A nanobody against CheX from Rhodobacterales

The binder covers a surface of CheX formed by two helical stretches and the loops that follow them. The helices present small and aliphatic side chains among polar and charged ones, while the loops offer backbone groups for hydrogen bonding.

Target sequence: MMTITYKLPGHLDSAVAAPLASELTDRCGQPICIDAGEVTFVGTLPLQILVAARKQWAEDEQSFQIAPLSQAFVASVEGLGVSLQDINATDTGLAAGEGRA

Starting nanobody: QVQLVESGGGSVQPGESLRLSCQASGRTISTFLLAWYRQAPGKQRELVARINPKGGTDYGDSAWGRFTISRDNTRNTVYLQMTSLNVEDTAVYYCNGRDLSGGIFGPSDTYWGRGTQVTVSS

Predicted starting complex, target first:
């Protein structure tokens, strides 16, 4: 099993919604990890596409994860009323205390 | 309507190879997520291999390293090349398809073939 990686563009507004949906459709049938680490903004329509993708991967019994997350991604998603758990988004961002001394 | 018909099954000895074919009719498969599943007597149906419209693949644990899924959109056919067959590969093999043309928001119709028997015995 090889999990593919897809990196989100920084600014996710309505103009990129169709390309985003197309990119995710092209990757159906494979376990995926979506990198949201450099996201600066998430609009309503791109967020709904991520929610729909999470549901589709679950129906296909395929792993779907969003990690790492930027602070802006988290703020946008929660500000729009969507739980990070609903899209299996996990904040694995770099914390100062993770230095592994 | 879409119909999927499997062929290429049969009886072989351990170590031999078989190639299964699944011919689609009614619509082209170019936008389909296509898969092979199998079900042995007394066991649950399990994924063998899956291939998406862009050629991305995933394999079940039992198929890893021995089986290859491929598609030929011009012949409207998906294949499963099986090598190094053993007795545990004895099962009915099913073709499965899901049309992705509606995208992740669109309706998602799923189609199943009737299956083809593969028997591996000495």
């Amino acid at each position: 099993m090889m999990t593919i990686t897809y990196k989100l563009p920084g600014h996710l507004d309505s103009a990129v919604a169709a390309p985003l949906a197309s990119e995710l459709t092209d990757r159906c049938g494979q376990p995926i990890c979506i990198d949201a680490g450099e996201v600066t903004f998430v609009g309503t329509l791109p967020l709904q596409i991520l929610v729909a993708a999470r549901k589709q991967w679950a129906e296909d019994e395929q792993s779907f994860q969003i990690a790492p997350l930027s602070q802006a991604f988290v703020a946008s998603v929660e500000g729009l009323g969507v739980s990070l758990q609903d899209i299996n988004a996990t904040d694995t961002g770099l914390a100062a205390g993770e230095g592994r001394a | 309507q879409v119909q999927l018909v499997e062929s290429g099954g049969g009886s072989v000895q351990p170590g031999e190879s078989l190639r299964l074919s699944c011919q689609a009719s009614g619509r082209t498969i170019s936008t389909f997520l296509l898969a092979w599943y199998r079900q042995a007597p007394g066991k649950q149906r399990e994924l063998v291999a899956r291939i998406n419209p862009k050629g991305g693949t995933d394999y079940g644990d039992s198929a890893w390293g021995r089986f290859t899924i491929s598609r030929d959109n011009t012949r409207n056919t998906v294949y499963l090349q099986m090598t190094s067959l053993n007795v545990e590969d004895t099962a009915v093999y099913y073709c499965n398809g899901r049309d992705l043309s509606g995208g992740i928001f669109g309706p998602s119709d799923t189609y199943w073939g009737r299956g083809t028997q593969v028997t591996v015995s000495s």

Numbering runs sequentially along each chain and follows no antibody scheme. All structures and binding outcomes here come from computation, not experiment.

In the starting model, the binder's CDR1 and CDR2 lie mainly against target residues Asp26 to Pro31. From CDR3, Ile104 and Phe105 rest on the helices around target Ile49 and Ala52, and Arg98 reaches target Gln56 and Asp60. Substitutions are always in the binder. Each mutant is built on, and compared with, the best design so far, called the incumbent.

Adding K54G/G56R to the binder is predicted to make binding much weaker. In CDR2, Lys54 lies against target Asp26, and Gly56 grazes target Gln30. The mutant cannot be placed reliably, so its contacts are unknown. Losing a positive side chain beside an acid could matter, as could crowding a position that had no side chain.

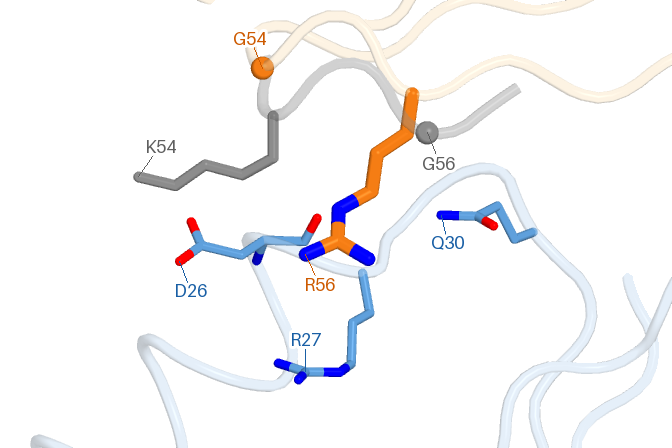
K54G/G56R near target Asp26, Arg27 and Gln30, with old side chains gray, new ones orange and target residues blue. In every panel, a dashed line is a polar contact in that particular model; the text counts only contacts that most of the models share.

The N52T/F105P variant is predicted to leave this binder far less able to bind the target. Asn52 in CDR2 hydrogen-bonds to target Gln30 and the backbone of Asp26 and Cys28, while Phe105 covers target Gln48, Ile49 and Ala52. Threonine has less reach than asparagine, and proline trades an aromatic face for a backbone constraint. No dependable pose emerges, and either change could be responsible.

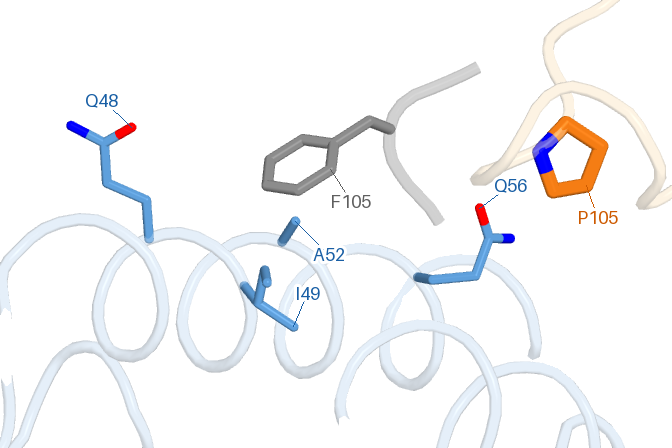
F105P laid onto the earlier design's pose, beside target Gln48, Ile49, Ala52 and Gln56.

With L33N/F105W, the binder is expected to bind the target less avidly. Leu33 in CDR1 sits on target Gly29, where the lack of a side chain allows close approach. Asparagine makes that spot polar, and tryptophan asks for more room on the helix than Phe105 does. The mutant's placement is too uncertain to test either explanation.

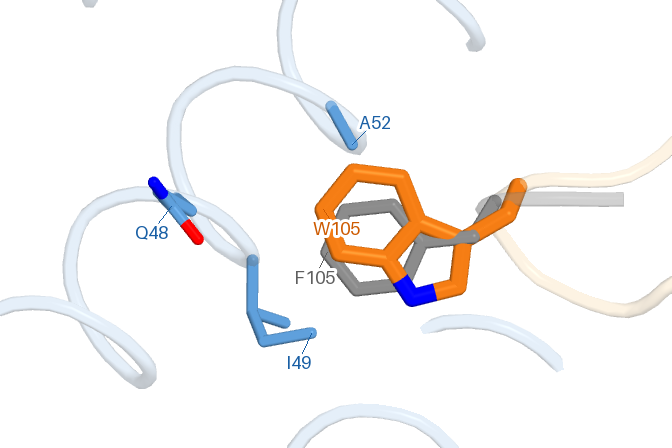
F105W beside target Gln48, Ile49 and Ala52.

What happens to predicted binding with L33F/I104V is that it falls steeply. Ile104 nestles among target Leu24, Thr25, Ile49, Ala52 and Ala53. Valine may underfill this hollow, and phenylalanine may be too bulky over target Gly29. Both substitutions stay hydrophobic, which suggests that shape matters, although again there is no trustworthy pose.

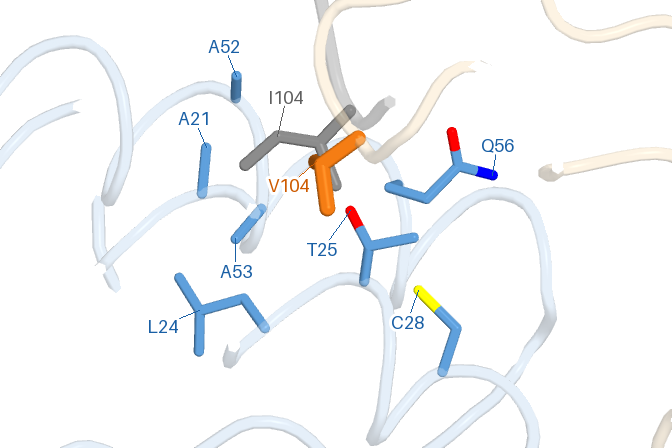
I104V among target Ala21, Leu24, Thr25, Cys28, Ala52, Ala53 and Gln56.

Adding D58V/G103R weakens modelled binding. Asp58 in CDR2 touches target Pro31 and hydrogen-bonds to Gln62; valine cannot make that bond and meets Gln30 instead. Gly103 in CDR3 skims target Thr25, whereas arginine finds no lasting partner. CDR2 gains contacts around target Asp26 and Arg27, but Ile104 leaves Ala52 and Ala53, and Phe105 leaves Gln48. The gains along the loop apparently do not cover the losses.

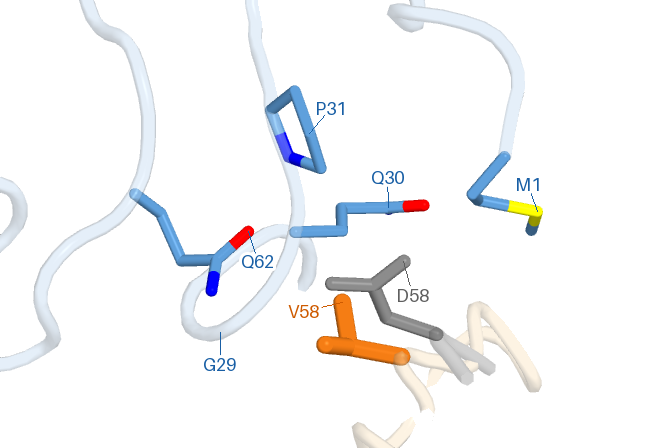
D58V near target Met1, Gly29, Gln30, Pro31 and Gln62.

The R98G variant is expected to be less able to bind. Arg98 lies along target Gln56, hydrogen-bonds to it and forms a salt bridge with Asp60. Glycine does none of this. Binder Trp64 picks up target Met1, while Phe105 loses Gln48. Since this substitution stands alone, it is good evidence that the long, positive side chain is useful here.

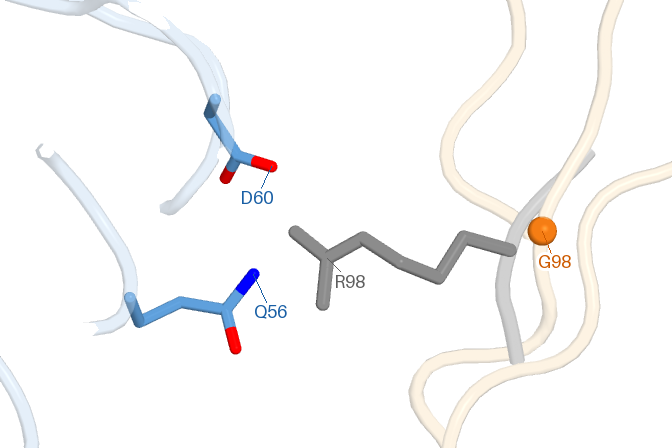
R98G beside target Gln56 and Asp60.

With N52L/R98F, the binder is predicted to bind far less avidly. Both positions exchange polar groups for hydrocarbon: leucine cannot hydrogen-bond to the target's loop backbone, and phenylalanine cannot pair with Asp60. Covering polar groups without satisfying them is generally costly, a plausible reason why the model finds no convincing arrangement.

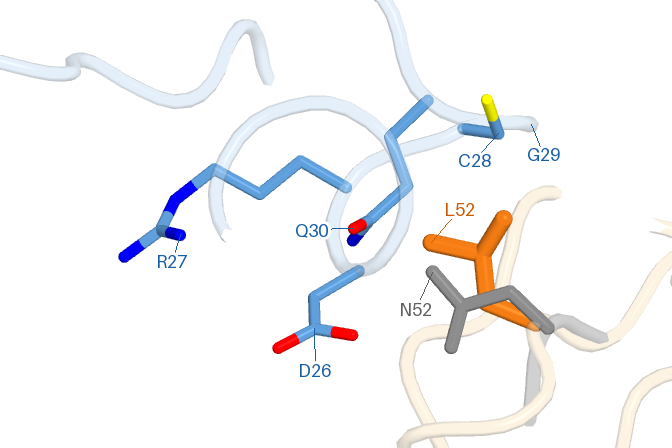
N52L laid onto the earlier design's pose, beside target Asp26 through Gln30.

What happens to computed binding with L100T is that it goes up. Leu100 in CDR3 presses against target Thr25 and Cys28, which the smaller threonine only brushes. Meanwhile binder Leu33 and Asn52 both gain contact with Cys28, and Trp64 reaches target Met1. Trimming one side chain may let its neighbors settle closer. This mutant becomes the incumbent.

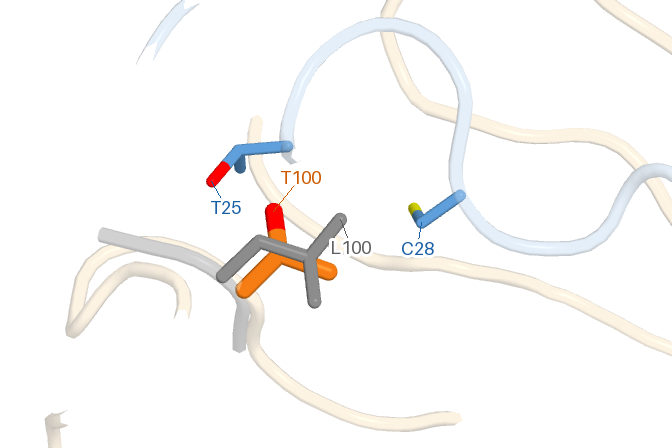
L100T beside target Thr25 and Cys28.

Adding D58F/R98Q is expected to make binding weaker. In the incumbent, Asp58 hydrogen-bonds to target Gln62 and the backbone of Met1. Phenylalanine gives up those bonds but leans on Pro31 and Gln62. Gln98 hydrogen-bonds to target Gln56, yet has no charge for a salt bridge with Asp60. That loss echoes R98G, though the ring's own effect cannot be separated from it.

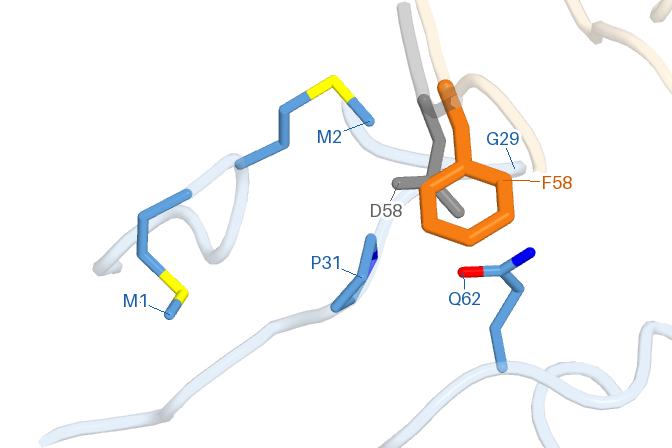
D58F near target Met1, Met2, Gly29, Pro31 and Gln62.

The L33M variant is predicted to leave the binder much less able to bind. Methionine touches target Cys28 and Gly29 just as leucine does, so the contacts do not explain the result. Perhaps the compact, branched leucine fits better than a longer, more flexible chain.

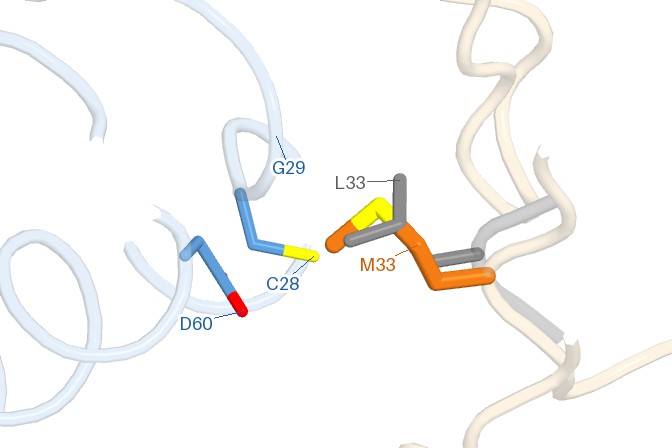
L33M beside target Cys28, Gly29 and Asp60.

With D58Y/S108L, the binder is predicted to bind more avidly. Tyr58 gives up the aspartate's hydrogen bonds and keeps contact with target Pro31, whose ring is a common partner for aromatics. In CDR3, Ser108 scarcely reaches target Gln56, while leucine lies along Gln56 and Glu59; even polar side chains have carbon stems to lean on. The backbone of Ile104 also gains a hydrogen bond to target Thr25. Both substitutions enter the incumbent, with their separate shares unknown.

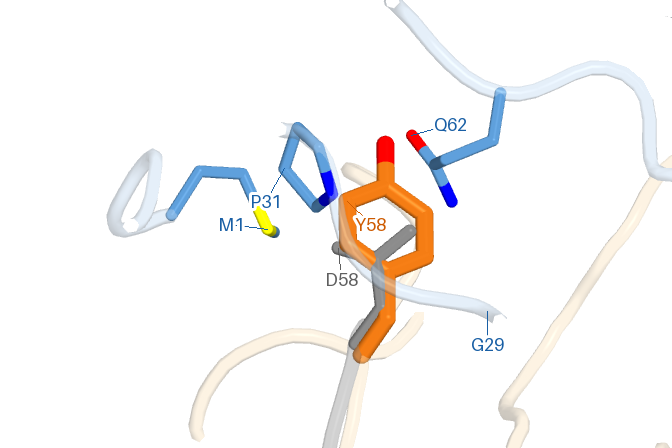
D58Y near target Met1, Gly29, Pro31 and Gln62.

What happens to modelled binding with K54N/L108Q is that it drops sharply. Asn54 still touches target Asp26, but without a complementary charge. Gln108 loses Glu59 and only grazes Gln56. Elsewhere, Asn52 loses its bond to target Gln30, and Ile104 withdraws from Ala21 and Leu24. Either substitution might account for this wider loosening.

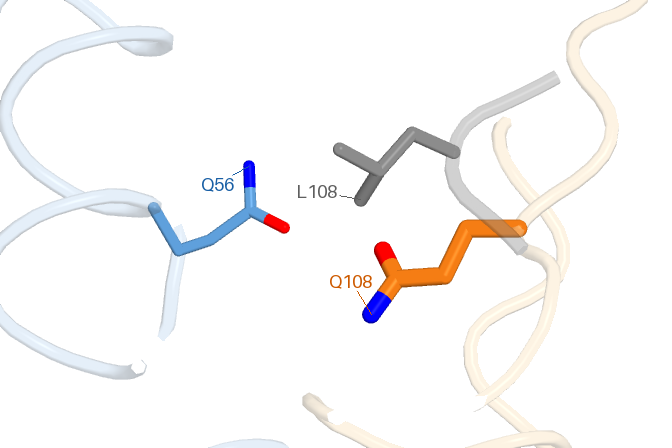
L108Q beside target Gln56, with the old binder laid onto the new pose.

Adding R50N/Y59V is expected to make binding tighter. Arg50 in CDR2 touches target Gly29 and reaches the backbone of Asp60. The shorter asparagine stays on Gly29 and hydrogen-bonds to its backbone instead. Position 59 has no persistent target contact with either side chain. Binder Leu33 gains target Asp60, framework Tyr37 gains Glu61 and Phe105 gains Leu45, although Asn52 loses its bond to Gln30 and Ile104 loses Leu24. A closer fit around position 50 is plausible, but an indirect effect of valine remains possible. The incumbent takes both.

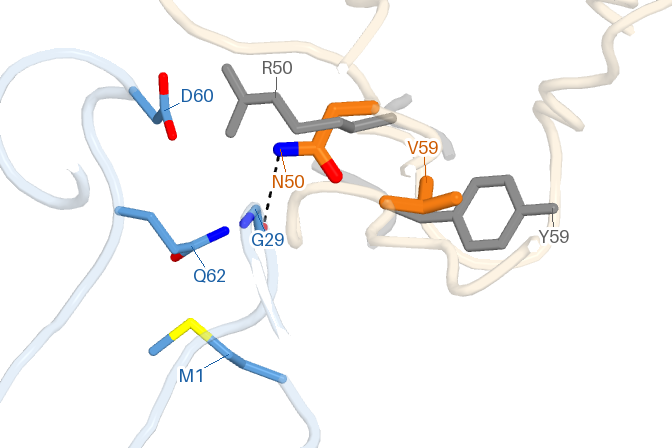
R50N/Y59V near target Met1, Gly29, Asp60 and Gln62.

The N50R/T100L variant is predicted to be less able to bind. It restores two original residues while keeping Val59. Arg50 returns to target Asp60 at the expense of the bond to Gly29, and Leu100 makes only glancing contacts. Some earlier interactions reappear, but Leu33 and Asn52 no longer nestle against target Cys28, and Tyr37 leaves Glu61. This fits the idea that smaller side chains here help their neighbors approach.

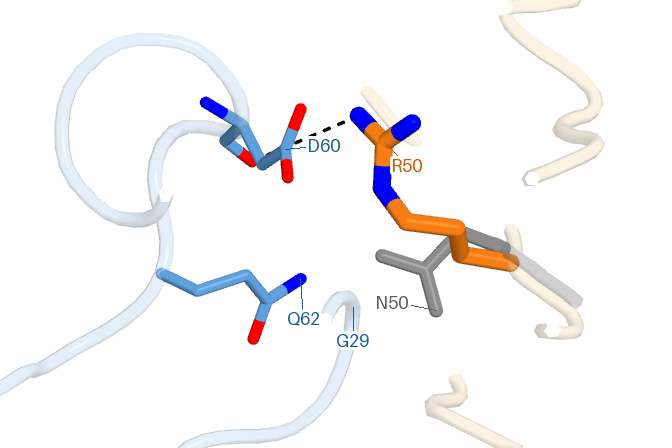
N50R near target Gly29, Asp60 and Gln62.

With N52F/T110A, the binder is expected to bind much less avidly. Phenylalanine puts a large ring where Asn52 bonds to the backbone of target Asp26 and Cys28. Alanine shortens Thr110, a CDR3 residue touching target Glu59. The model yields no reliable pose. Earlier mutants cast suspicion on position 52, but they too carry a second substitution.

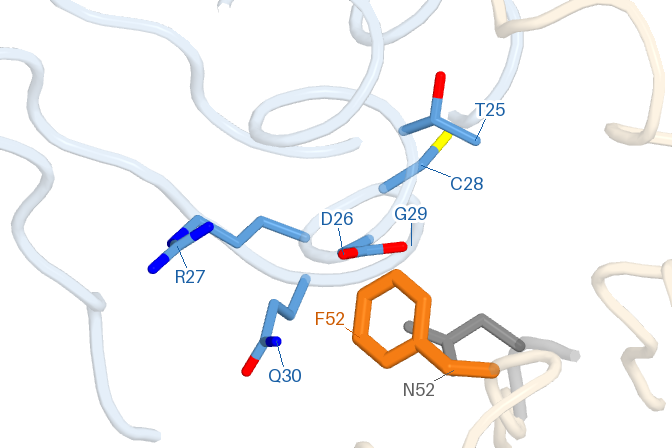
N52F beside target Thr25 through Gln30.

What happens to predicted binding with R98N is that it goes down a long way. Asparagine hardly reaches target Asp60, and both the salt bridge and the contact with Gln56 disappear. Asn52 regains its bond to target Gln30, but the backbones of Gly103 and Ile104 lose their bonds to Gln56 and Thr25, respectively, and Ile104 leaves Ile49. Arg98 may therefore help seat the rest of CDR3.

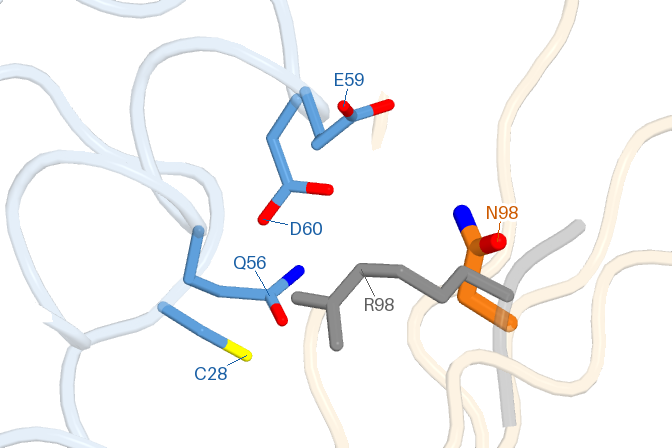
R98N near target Cys28, Gln56, Glu59 and Asp60.

Adding N52G/G103K makes computed binding far weaker. Gly52 lacks the amide that grips the target backbone and merely skims Asp26. Lys103 finds no stable partner, and the backbone bond from Gly103 to target Gln56 is gone. The binder shifts: Asn50 now bonds to target Cys28 and Gln30, Leu33 moves from Gly29 and Asp60 to Asp26, and Tyr37 leaves Glu61. The new contacts seem a poor replacement for the old.

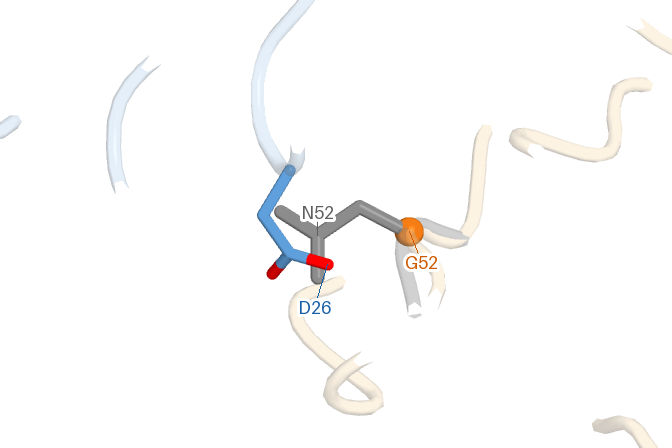
N52G beside target Asp26, with the old binder laid onto the new pose.

The L108I variant is expected to leave the binder about as able to bind as before. Leucine in the incumbent rests on target Lys55 and Gln56, while isoleucine rests on Gln56 and Glu59. This stretch of helix seems to accept either branching pattern. The incumbent keeps Leu108.

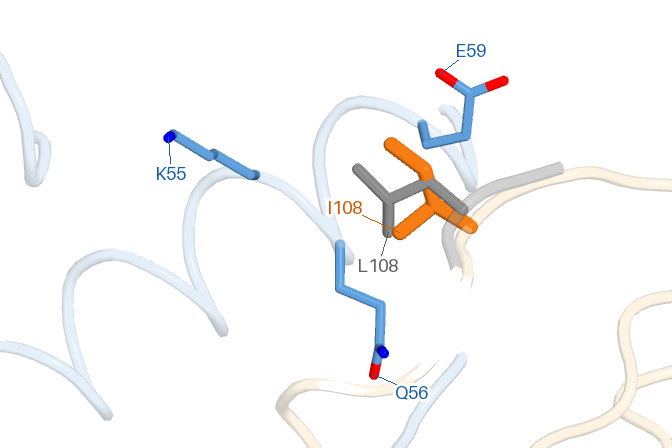
L108I beside target Lys55, Gln56 and Glu59.

The best design overall carries R50N/D58Y/Y59V/L100T/S108L. It is predicted to bind far better than the starting nanobody, and its interface is modelled with confidence.

Final sequence: QVQLVESGGGSVQPGESLRLSCQASGRTISTFLLAWYRQAPGKQRELVANINPKGGTYVGDSAWGRFTISRDNTRNTVYLQMTSLNVEDTAVYYCNGRDTSGGIFGPLDTYWGRGTQVTVSS

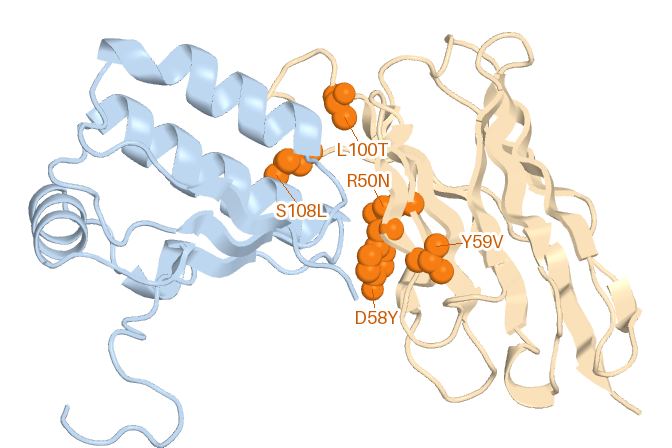
The final complex, with the target pale blue, the binder pale orange and side chains that differ from the start as orange spheres.

On the target's helices, the predictions favor hydrophobic cover: binder Ile104 among Ala21, Ile49, Ala52 and Ala53, Phe105 over Leu45, Gln48, Ile49 and Ala52, and leucine or isoleucine at position 108 along Gln56. Charge pairing complements this, with binder Arg98 on target Asp60 and framework Arg45 on target Glu61, though the latter is untested by substitution.

Along the target's loop, they favor a close fit and backbone hydrogen bonds: binder Asn52 to Asp26 and Cys28, Asn50 to Gly29, and Leu33 over Cys28 and Gly29. Binder Lys54 beside target Asp26 and Tyr58 on Pro31 flank these contacts, while the modest Thr100 appears to leave room for them.

The clearest things to avoid, according to single substitutions, are a short, uncharged residue at position 98, methionine at 33 and leucine in place of threonine at 100. Replacing Asn52, Lys54, Ile104 or Phe105, or putting a long, basic side chain at 103, is also disfavored in the models, but that evidence comes only from paired substitutions.